The starting design was an antibody Fv, with a heavy chain (HC) and a light chain (LC), set against a YD repeat-containing protein from Pseudomonadota. All structures and outcomes here come from a predictive model, and real binding may differ.

Target sequence: MSPRFFLSYTGVRLPLQLVEELPEATLRNRNTWFRAEYDAQGALIRVEKIVYGEVEMTHRYTYDSELRLQEAIVTFADEEPQIMRFSEASA

Starting design: VH: EVQLQQSGVELVRAGSSVKMSCKASGYTITRSVTNWVKQRPGQGLEWIGYNYNRRGKTTYNEKFKGKTTLTVDKSSNTAYMQLRSLTSEDSAVYFCARRGIRGIGIPFDYWGQGTTLTVSS VL: DIQMTQIPSSLSASLGDRVSISCRASQDIERGLNWYQQKPDGTIKLLIYFTNKLASGVPSRFSGSGSGTDYSLTISNLEQEDIATYFCQQDLTKSETFGGGTKLEIK

Co-folded model of the target and the binder:
Amino acid sequence: MSPRFFLSYTGVRLPLQLVEELPEATLRNRNTWFRAEYDAQGALIRVEKIVYGEVEMTHRYTYDSELRLQEAIVTFADEEPQIMRFSEASA
Amino acid sequence: EVQLQQSGVELVRAGSSVKMSCKASGYTITRSVTNWVKQRPGQGLEWIGYNYNRRGKTTYNEKFKGKTTLTVDKSSNTAYMQLRSLTSEDSAVYFCARRGIRGIGIPFDYWGQGTTLTVSS
Amino acid sequence: DIQMTQIPSSLSASLGDRVSISCRASQDIERGLNWYQQKPDGTIKLLIYFTNKLASGVPSRFSGSGSGTDYSLTISNLEQEDIATYFCQQDLTKSETFGGGTKLEIK
């Protein structure tokens, strides 16, 4: 699916709750923004944070069959990925 | 608590150089961009440039290229600004300010207290 | 470079008043507009980012609005502690620029 772009996120929960959607045409003029990718079901599967043109943070999300968050992989630039696993869903 | 502690008042002679510091506490300096801002007496704020501390990448306002060098010492969690070939035009208060690169992207959310520089003949 | 024009350069008002400060950019800054407060002792703090988001610990009597090239900061129910100089800043591009400032005094 086509990526979407956002100014920020809110709260402390995963997956990130992205807010303030941005038109792609304006991105090159911005100091900080987020790129979001979705699967065919509309679930958020990847987020990149861009700061001064550099990717500084990436989130990757995996969901169970009930669309509950199963795993988040958070990678800060030049650091090892941090893997967070969530309660297994009953299905 | 996030704090930026700047070095103290500087009184220096024209033609010399000065190096001022901005010590970060409450966060790791490589997880930020350090911006520097000049304020002459009775005047507004003028952006000098930034150091993208993780990569050591600097960008300067054209007015300050050749005048200014921005550095960071990761082991002491301290950013530095050096001004060279000082003139009376350099007499001002100089601030450091943080842009975090993690979290929600709040710009210049913490400022140092400022370093007053006075250049004498 | 994006030029930022702030109006007025100074403002005198009474306690309890509602005041507004205008900030105009030379081109569309896509709501990338921040406001800072500089107290008389020279210390600076962030008030508002991205046009209308309150920074942590900032009283709700401060608010921001605007789009395109035109932005404003509003202070309702003015208090003695609001004596300060206020600066806008465009934060759309890497070459950050500030408005000329507005000095607020209480009558």

Residues are numbered sequentially along each chain, and those marked HC or LC are the antibody's. HC CDR-H2 faced an acidic patch formed by target Glu54, Glu56 and Asp78, while CDR-H3 hydrogen-bonded through its backbone to target Ser8 and Lys49. The LC met the target's loop around Arg30 and Asn31, and both chains touched target Tyr52.

The first mutant changed HC serine 32 to threonine and HC tyrosine 52 to arginine. The serine had no stable contact, while the tyrosine lay against target Glu54 and Glu56, hydrogen-bonding to the latter. The mutant ranked level with the start, which remained the baseline. The threonine found no partner, but the arginine formed salt bridges with both glutamates. HC Arg55 switched from target Glu54 to Asp78, so charge pairing may have been largely redistributed.

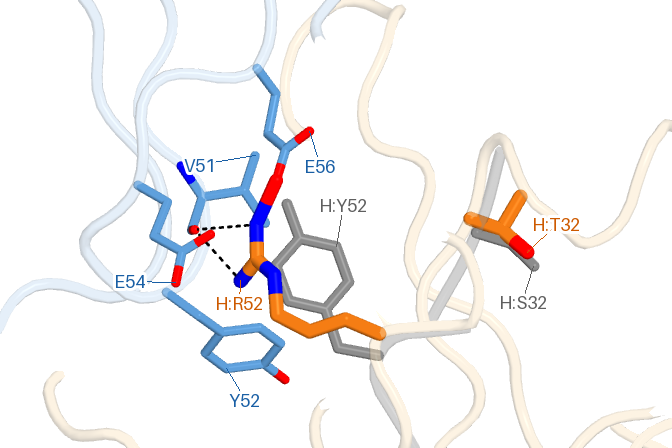
HC tyrosine 52 to arginine and serine 32 to threonine near target Val51, Tyr52, Glu54 and Glu56, with old side chains gray, new ones orange and target residues blue. Here and below, any dashes link polar atoms that lie close in one sampled model; only those that persist from model to model count as bonds in the text.

In CDR-H3, HC glycine 100 to serine was paired with HC arginine 102 to histidine. The glycine grazed target Lys49, and the arginine rested on target Phe76 and paired with Glu79. The ranking hardly moved, and the baseline stayed. The serine made no lasting contact. Histidine kept the Phe76 contact and gained a backbone hydrogen bond to Lys49, perhaps offsetting the lost salt bridge.

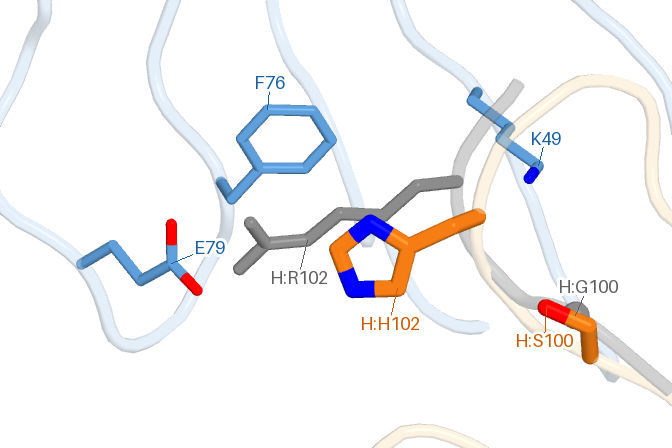
HC arginine 102 to histidine and glycine 100 to serine, with target Lys49, Phe76 and Glu79.

HC glycine 103 to valine altered a residue whose backbone hydrogen-bonded to target Lys49. This mutant ranked lower, and the model could not place it reliably. Glycine fits tight spaces and adopts backbone angles that branched residues resist, and either property may have mattered here.

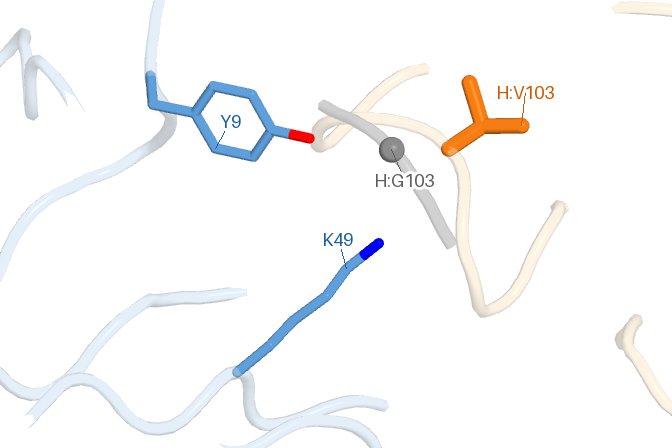
HC glycine 103 to valine, with target Tyr9 and Lys49.

One mutant combined HC tyrosine 52 to phenylalanine, LC arginine 31 to phenylalanine and LC leucine 92 to tyrosine. The old residues had, respectively, hydrogen-bonded to target Glu56, paired with Glu20 and held Arg30 through packing and a backbone bond. It ranked below the baseline, with no dependable binding pose. Removing polar partners from target glutamates could explain this, though no mutation was isolated.

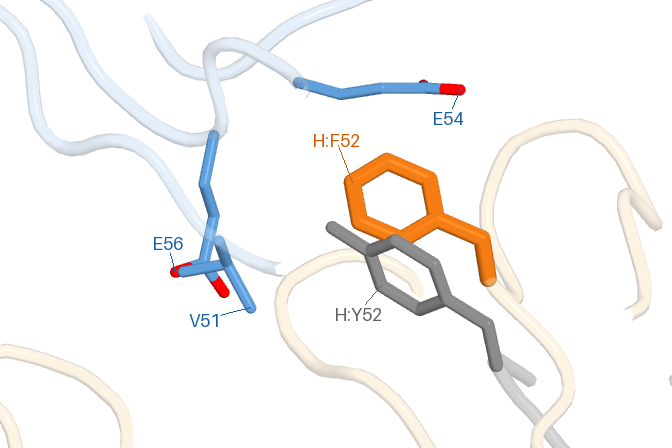
HC tyrosine 52 to phenylalanine, with target Val51, Glu54 and Glu56.

Next came HC tyrosine 52 to aspartate, HC glycine 103 to proline and LC glutamate 30 to glutamine. The tyrosine faced the target's glutamates, the glycine bonded to target Lys49, and the LC glutamate touched target Thr26 and formed a salt bridge with Arg30. The ranking was lower and the pose uncertain. Aspartate probably brought like charges together, while proline may have distorted the loop.

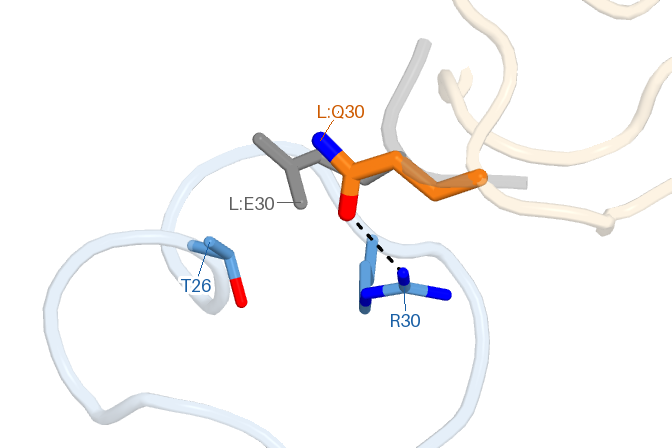
LC glutamate 30 to glutamine, with target Thr26 and Arg30.

HC arginine 54 to tryptophan replaced a side chain that bridged target Glu56 and Asp78. On its own, this mutation ranked lower and left the model unsure of the complex. A bulky, neutral ring was presumably a poor substitute for a flexible positive charge between acids.

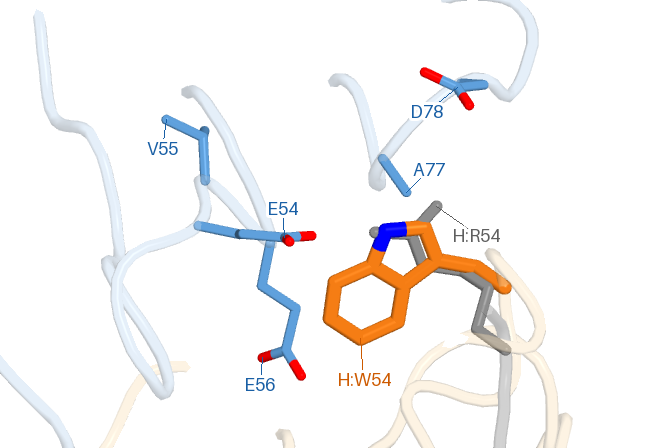
HC arginine 54 to tryptophan, with target Glu54, Val55, Glu56, Ala77 and Asp78.

HC isoleucine 104 to proline changed a residue that leaned on target Tyr9 and made a backbone hydrogen bond to Ser8. The mutant ranked far higher and became the baseline. Proline kept both interactions, so the contacts alone did not explain the gain. Its ring restricts the backbone and may have held CDR-H3 in a shape suited to the target.

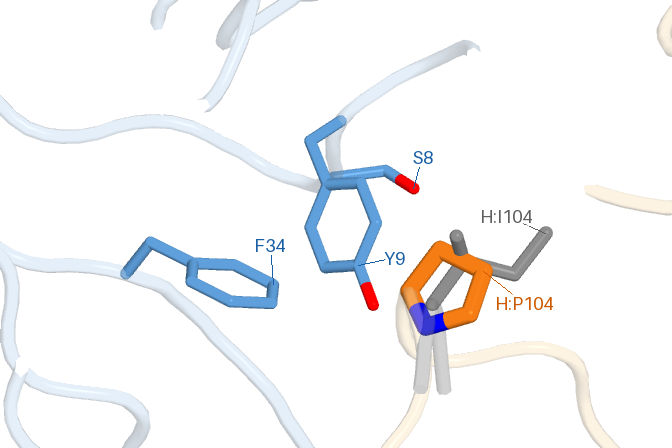
HC isoleucine 104 to proline, with target Ser8, Tyr9 and Phe34.

LC phenylalanine 50 to alanine removed a ring that lay across target Leu7 and Glu20. A lower ranking followed. Alanine still reached Leu7 but not Glu20, suggesting that the larger side chain covered useful surface.

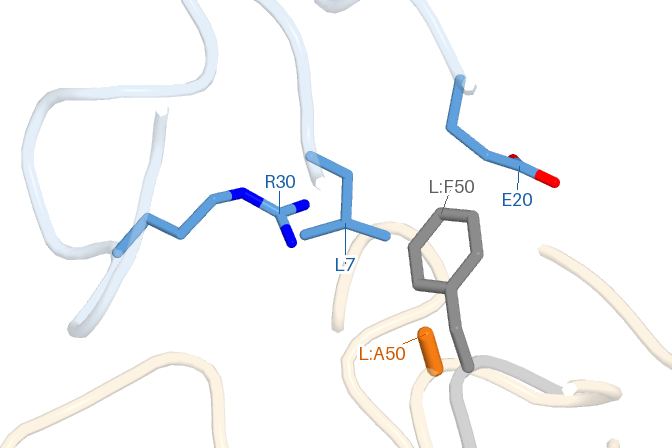
LC phenylalanine 50 to alanine, with target Leu7, Glu20 and Arg30.

Another mutant carried HC arginine 99 to lysine, HC isoleucine 101 to leucine and HC proline 104 to serine. The arginine hydrogen-bonded to target Tyr52, the isoleucine touched Val51 and Glu56, and the proline sat on Tyr9. It ranked lower than the baseline. Leucine and serine preserved the old contacts, but lysine bonded to target Asn31 instead, and LC Lys94 and Glu96 lost their bonds to that residue. Either this rearrangement or a looser loop could have been responsible.

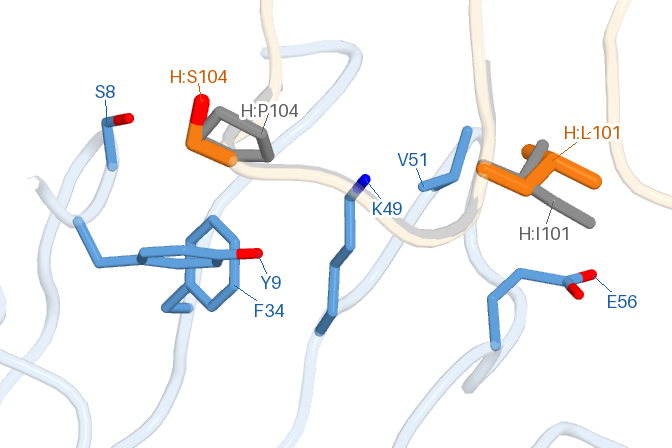
HC isoleucine 101 to leucine and proline 104 to serine, with target Ser8, Tyr9, Phe34, Lys49, Val51 and Glu56.

HC tyrosine 52 to arginine was then tried with HC glycine 100 to aspartate and LC leucine 92 to phenylalanine. The tyrosine lay on target Glu54 and Glu56, the glycine brushed Lys49, and the leucine touched Arg30. The combination ranked higher, and all three mutations entered the baseline. Arginine paired with both glutamates and bonded to the backbone of target Val51 and Tyr52. Phenylalanine rested on Arg30 with a backbone bond to it, while aspartate only skimmed Lys49. The same arginine had brought no gain in the first mutant, so its benefit, if any, may have depended on the other changes.

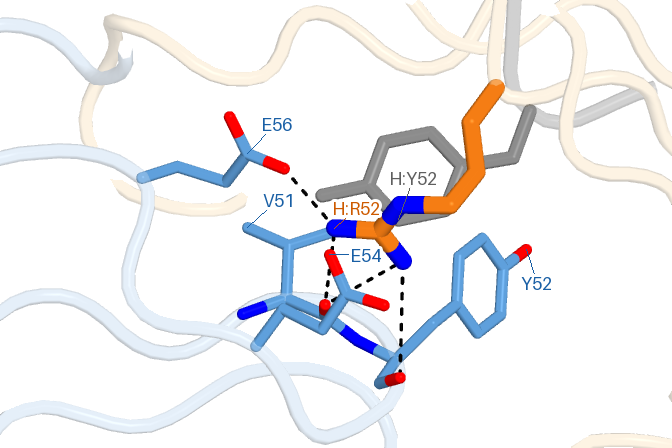
HC tyrosine 52 to arginine, with target Val51, Tyr52, Glu54 and Glu56.

LC glutamate 30 to asparagine came with LC threonine 93 to arginine. In this baseline, the glutamate touched target Thr26 and made a backbone bond to Arg30, and the threonine touched Asn29 and made one to Asn31. Ranking higher, the mutant was carried forward. Asparagine kept the glutamate's contacts, arginine reached the backbone of target Arg28, and LC Phe92 shifted its backbone bond to Asn31. The longer reach along this loop may have helped, although the mutations were not tested separately.

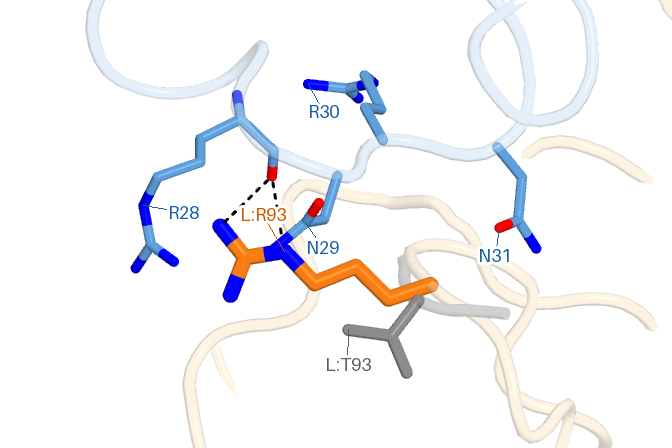
LC threonine 93 to arginine, with target Arg28, Asn29, Arg30 and Asn31.

HC arginine 52 to tyrosine, HC proline 104 to isoleucine and LC arginine 93 to threonine restored three starting residues. The outgoing ones engaged the target's glutamates, Tyr9 and the Arg28 backbone, respectively. This mutant ranked far lower. The salt bridges from HC position 52 and the bond to Arg28 disappeared, while isoleucine kept proline's contacts. Losing proline probably contributed, given its earlier effect alone.

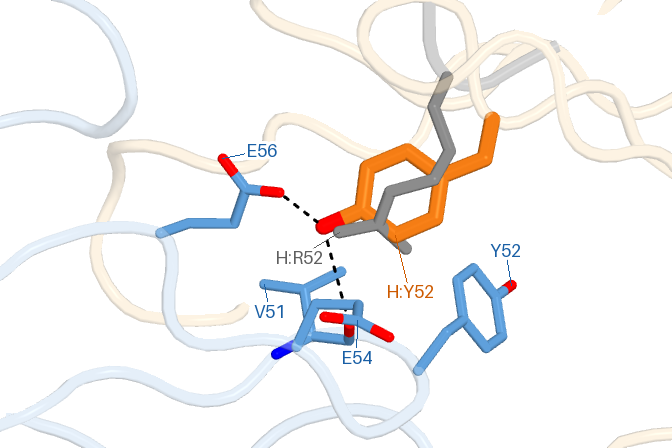
HC arginine 52 to tyrosine, with target Val51, Tyr52, Glu54 and Glu56.

A further mutant joined HC arginine 52 to phenylalanine, HC arginine 54 to serine and HC glycine 103 to isoleucine. The arginines paired with target Glu54, Glu56 and Asp78 between them, and the glycine bonded to Lys49. It fell far lower in rank, and no trustworthy pose emerged. Both the loss of positive charge and crowding in CDR-H3 were plausible causes.

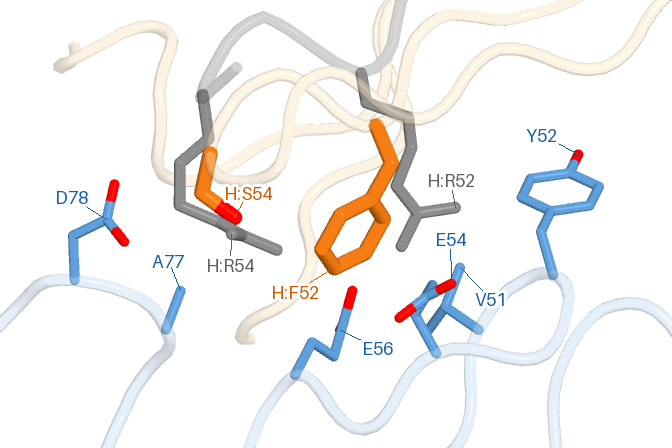
HC arginine 52 to phenylalanine and arginine 54 to serine, with target Val51, Tyr52, Glu54, Glu56, Ala77 and Asp78.

LC aspartate 91 to methionine replaced a residue that hydrogen-bonded to target Asn31 through both side chain and backbone. The single mutation ranked far below the baseline. Methionine merely pressed against Asn31, and LC Asn30 and Arg93 lost their packing on target Thr26 and Asn29. The short polar side chain had apparently helped position the LC along this loop.

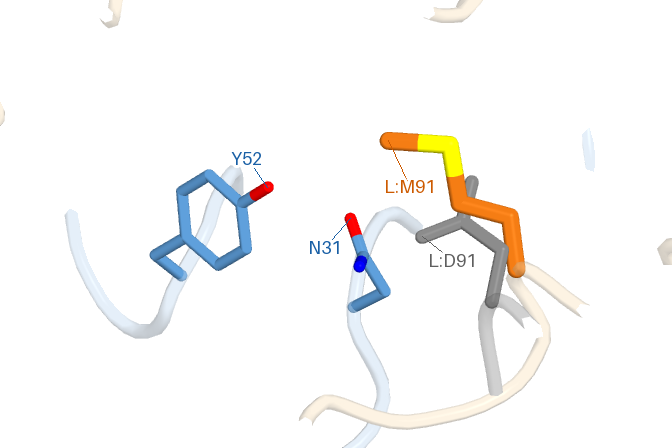
LC aspartate 91 to methionine, with target Asn31 and Tyr52.

HC tyrosine 50 to tryptophan was combined with HC glycine 103 to isoleucine. The tyrosine sat against target Tyr52, and the glycine held its backbone bond to Lys49. The pair ranked far lower and could not be placed with confidence. The valine result made position 103 a likely culprit, though tryptophan may also have been too large.

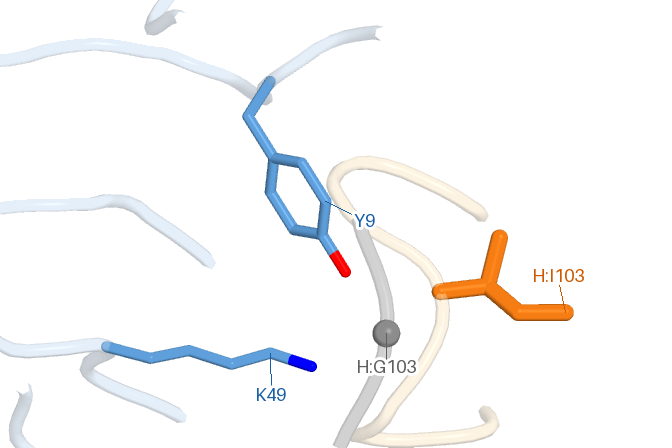
HC glycine 103 to isoleucine, with target Tyr9 and Lys49.

HC tyrosine 50 to asparagine and LC arginine 31 to threonine shortened side chains that had touched target Tyr52 and paired with Glu20, respectively. The ranking was essentially unchanged, and the baseline was retained. Asparagine only brushed Tyr52, and threonine grazed target Leu7. HC Arg52 now leaned on target Tyr52, and LC Lys53 still paired with Glu20, so neighbours may have compensated.

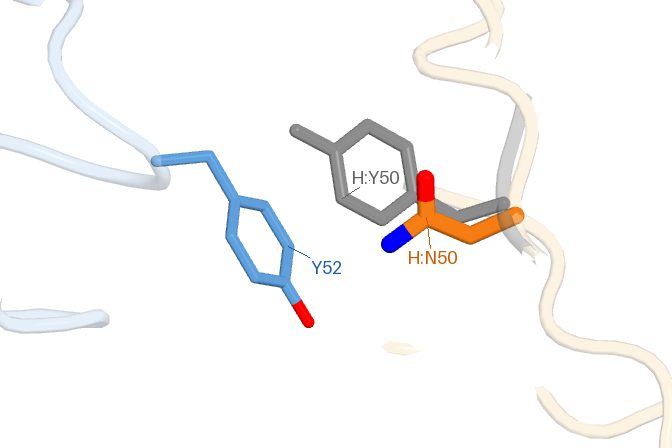
HC tyrosine 50 to asparagine, with target Tyr52.

HC arginine 52 to tyrosine, HC arginine 54 to glycine and HC proline 104 to isoleucine were made together. The arginines had engaged the acidic patch, and the proline target Ser8 and Tyr9. The result ranked far lower. Tyrosine hydrogen-bonded to target Glu56, glycine scarcely reached Asp78, and isoleucine kept proline's contacts. HC Arg55 moved from Asp78 to Glu54. Weaker charge pairing and a more flexible CDR-H3 may both have counted.

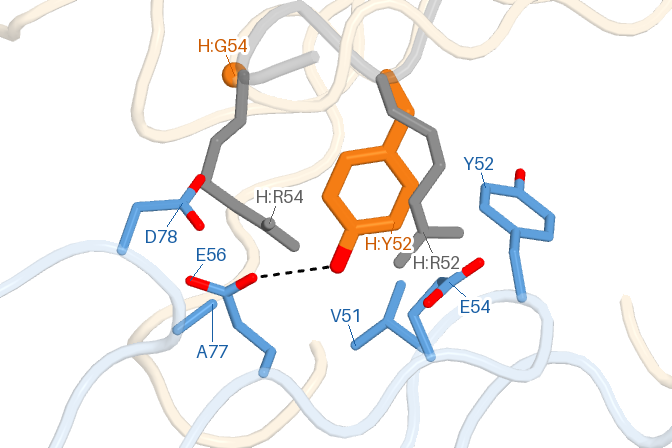
HC arginine 52 to tyrosine and arginine 54 to glycine, with target Val51, Tyr52, Glu54, Glu56, Ala77 and Asp78.

The best design overall carried HC Arg52, Asp100 and Pro104 with LC Asn30, Phe92 and Arg93. It ranked far higher than the start, and its interface was predicted with confidence.

Final design: VH: EVQLQQSGVELVRAGSSVKMSCKASGYTITRSVTNWVKQRPGQGLEWIGYNRNRRGKTTYNEKFKGKTTLTVDKSSNTAYMQLRSLTSEDSAVYFCARRDIRGPGIPFDYWGQGTTLTVSS VL: DIQMTQIPSSLSASLGDRVSISCRASQDINRGLNWYQQKPDGTIKLLIYFTNKLASGVPSRFSGSGSGTDYSLTISNLEQEDIATYFCQQDFRKSETFGGGTKLEIK

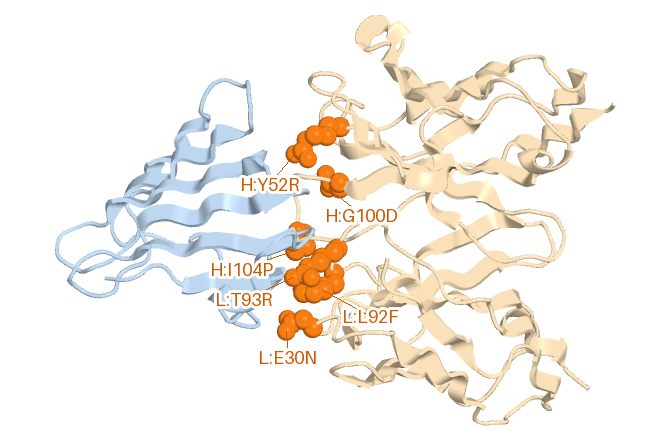
The whole final complex, with the target pale blue, the binder pale orange and side chains that differ from the start as orange spheres.

For this target, the predictions favored positive side chains in CDR-H2 facing target Glu54, Glu56 and Asp78, with the clearest evidence for HC Arg54. In CDR-H3, they favored glycine at HC 103 beside target Lys49 and proline at HC 104 against Tyr9, the only mutation that raised the ranking alone. On the LC, they favored Asp91 bonding to target Asn31 and a large ring at position 50 over Leu7. HC Arg52 and LC Phe92 and Arg93 had support only in combinations, while HC Tyr50, HC Arg102 and LC Arg31 appeared replaceable. The predictions argued against adding a side chain at HC 103, stripping positive charge from the residues facing the acidic patch, or giving target Asn31 a nonpolar partner at LC 91.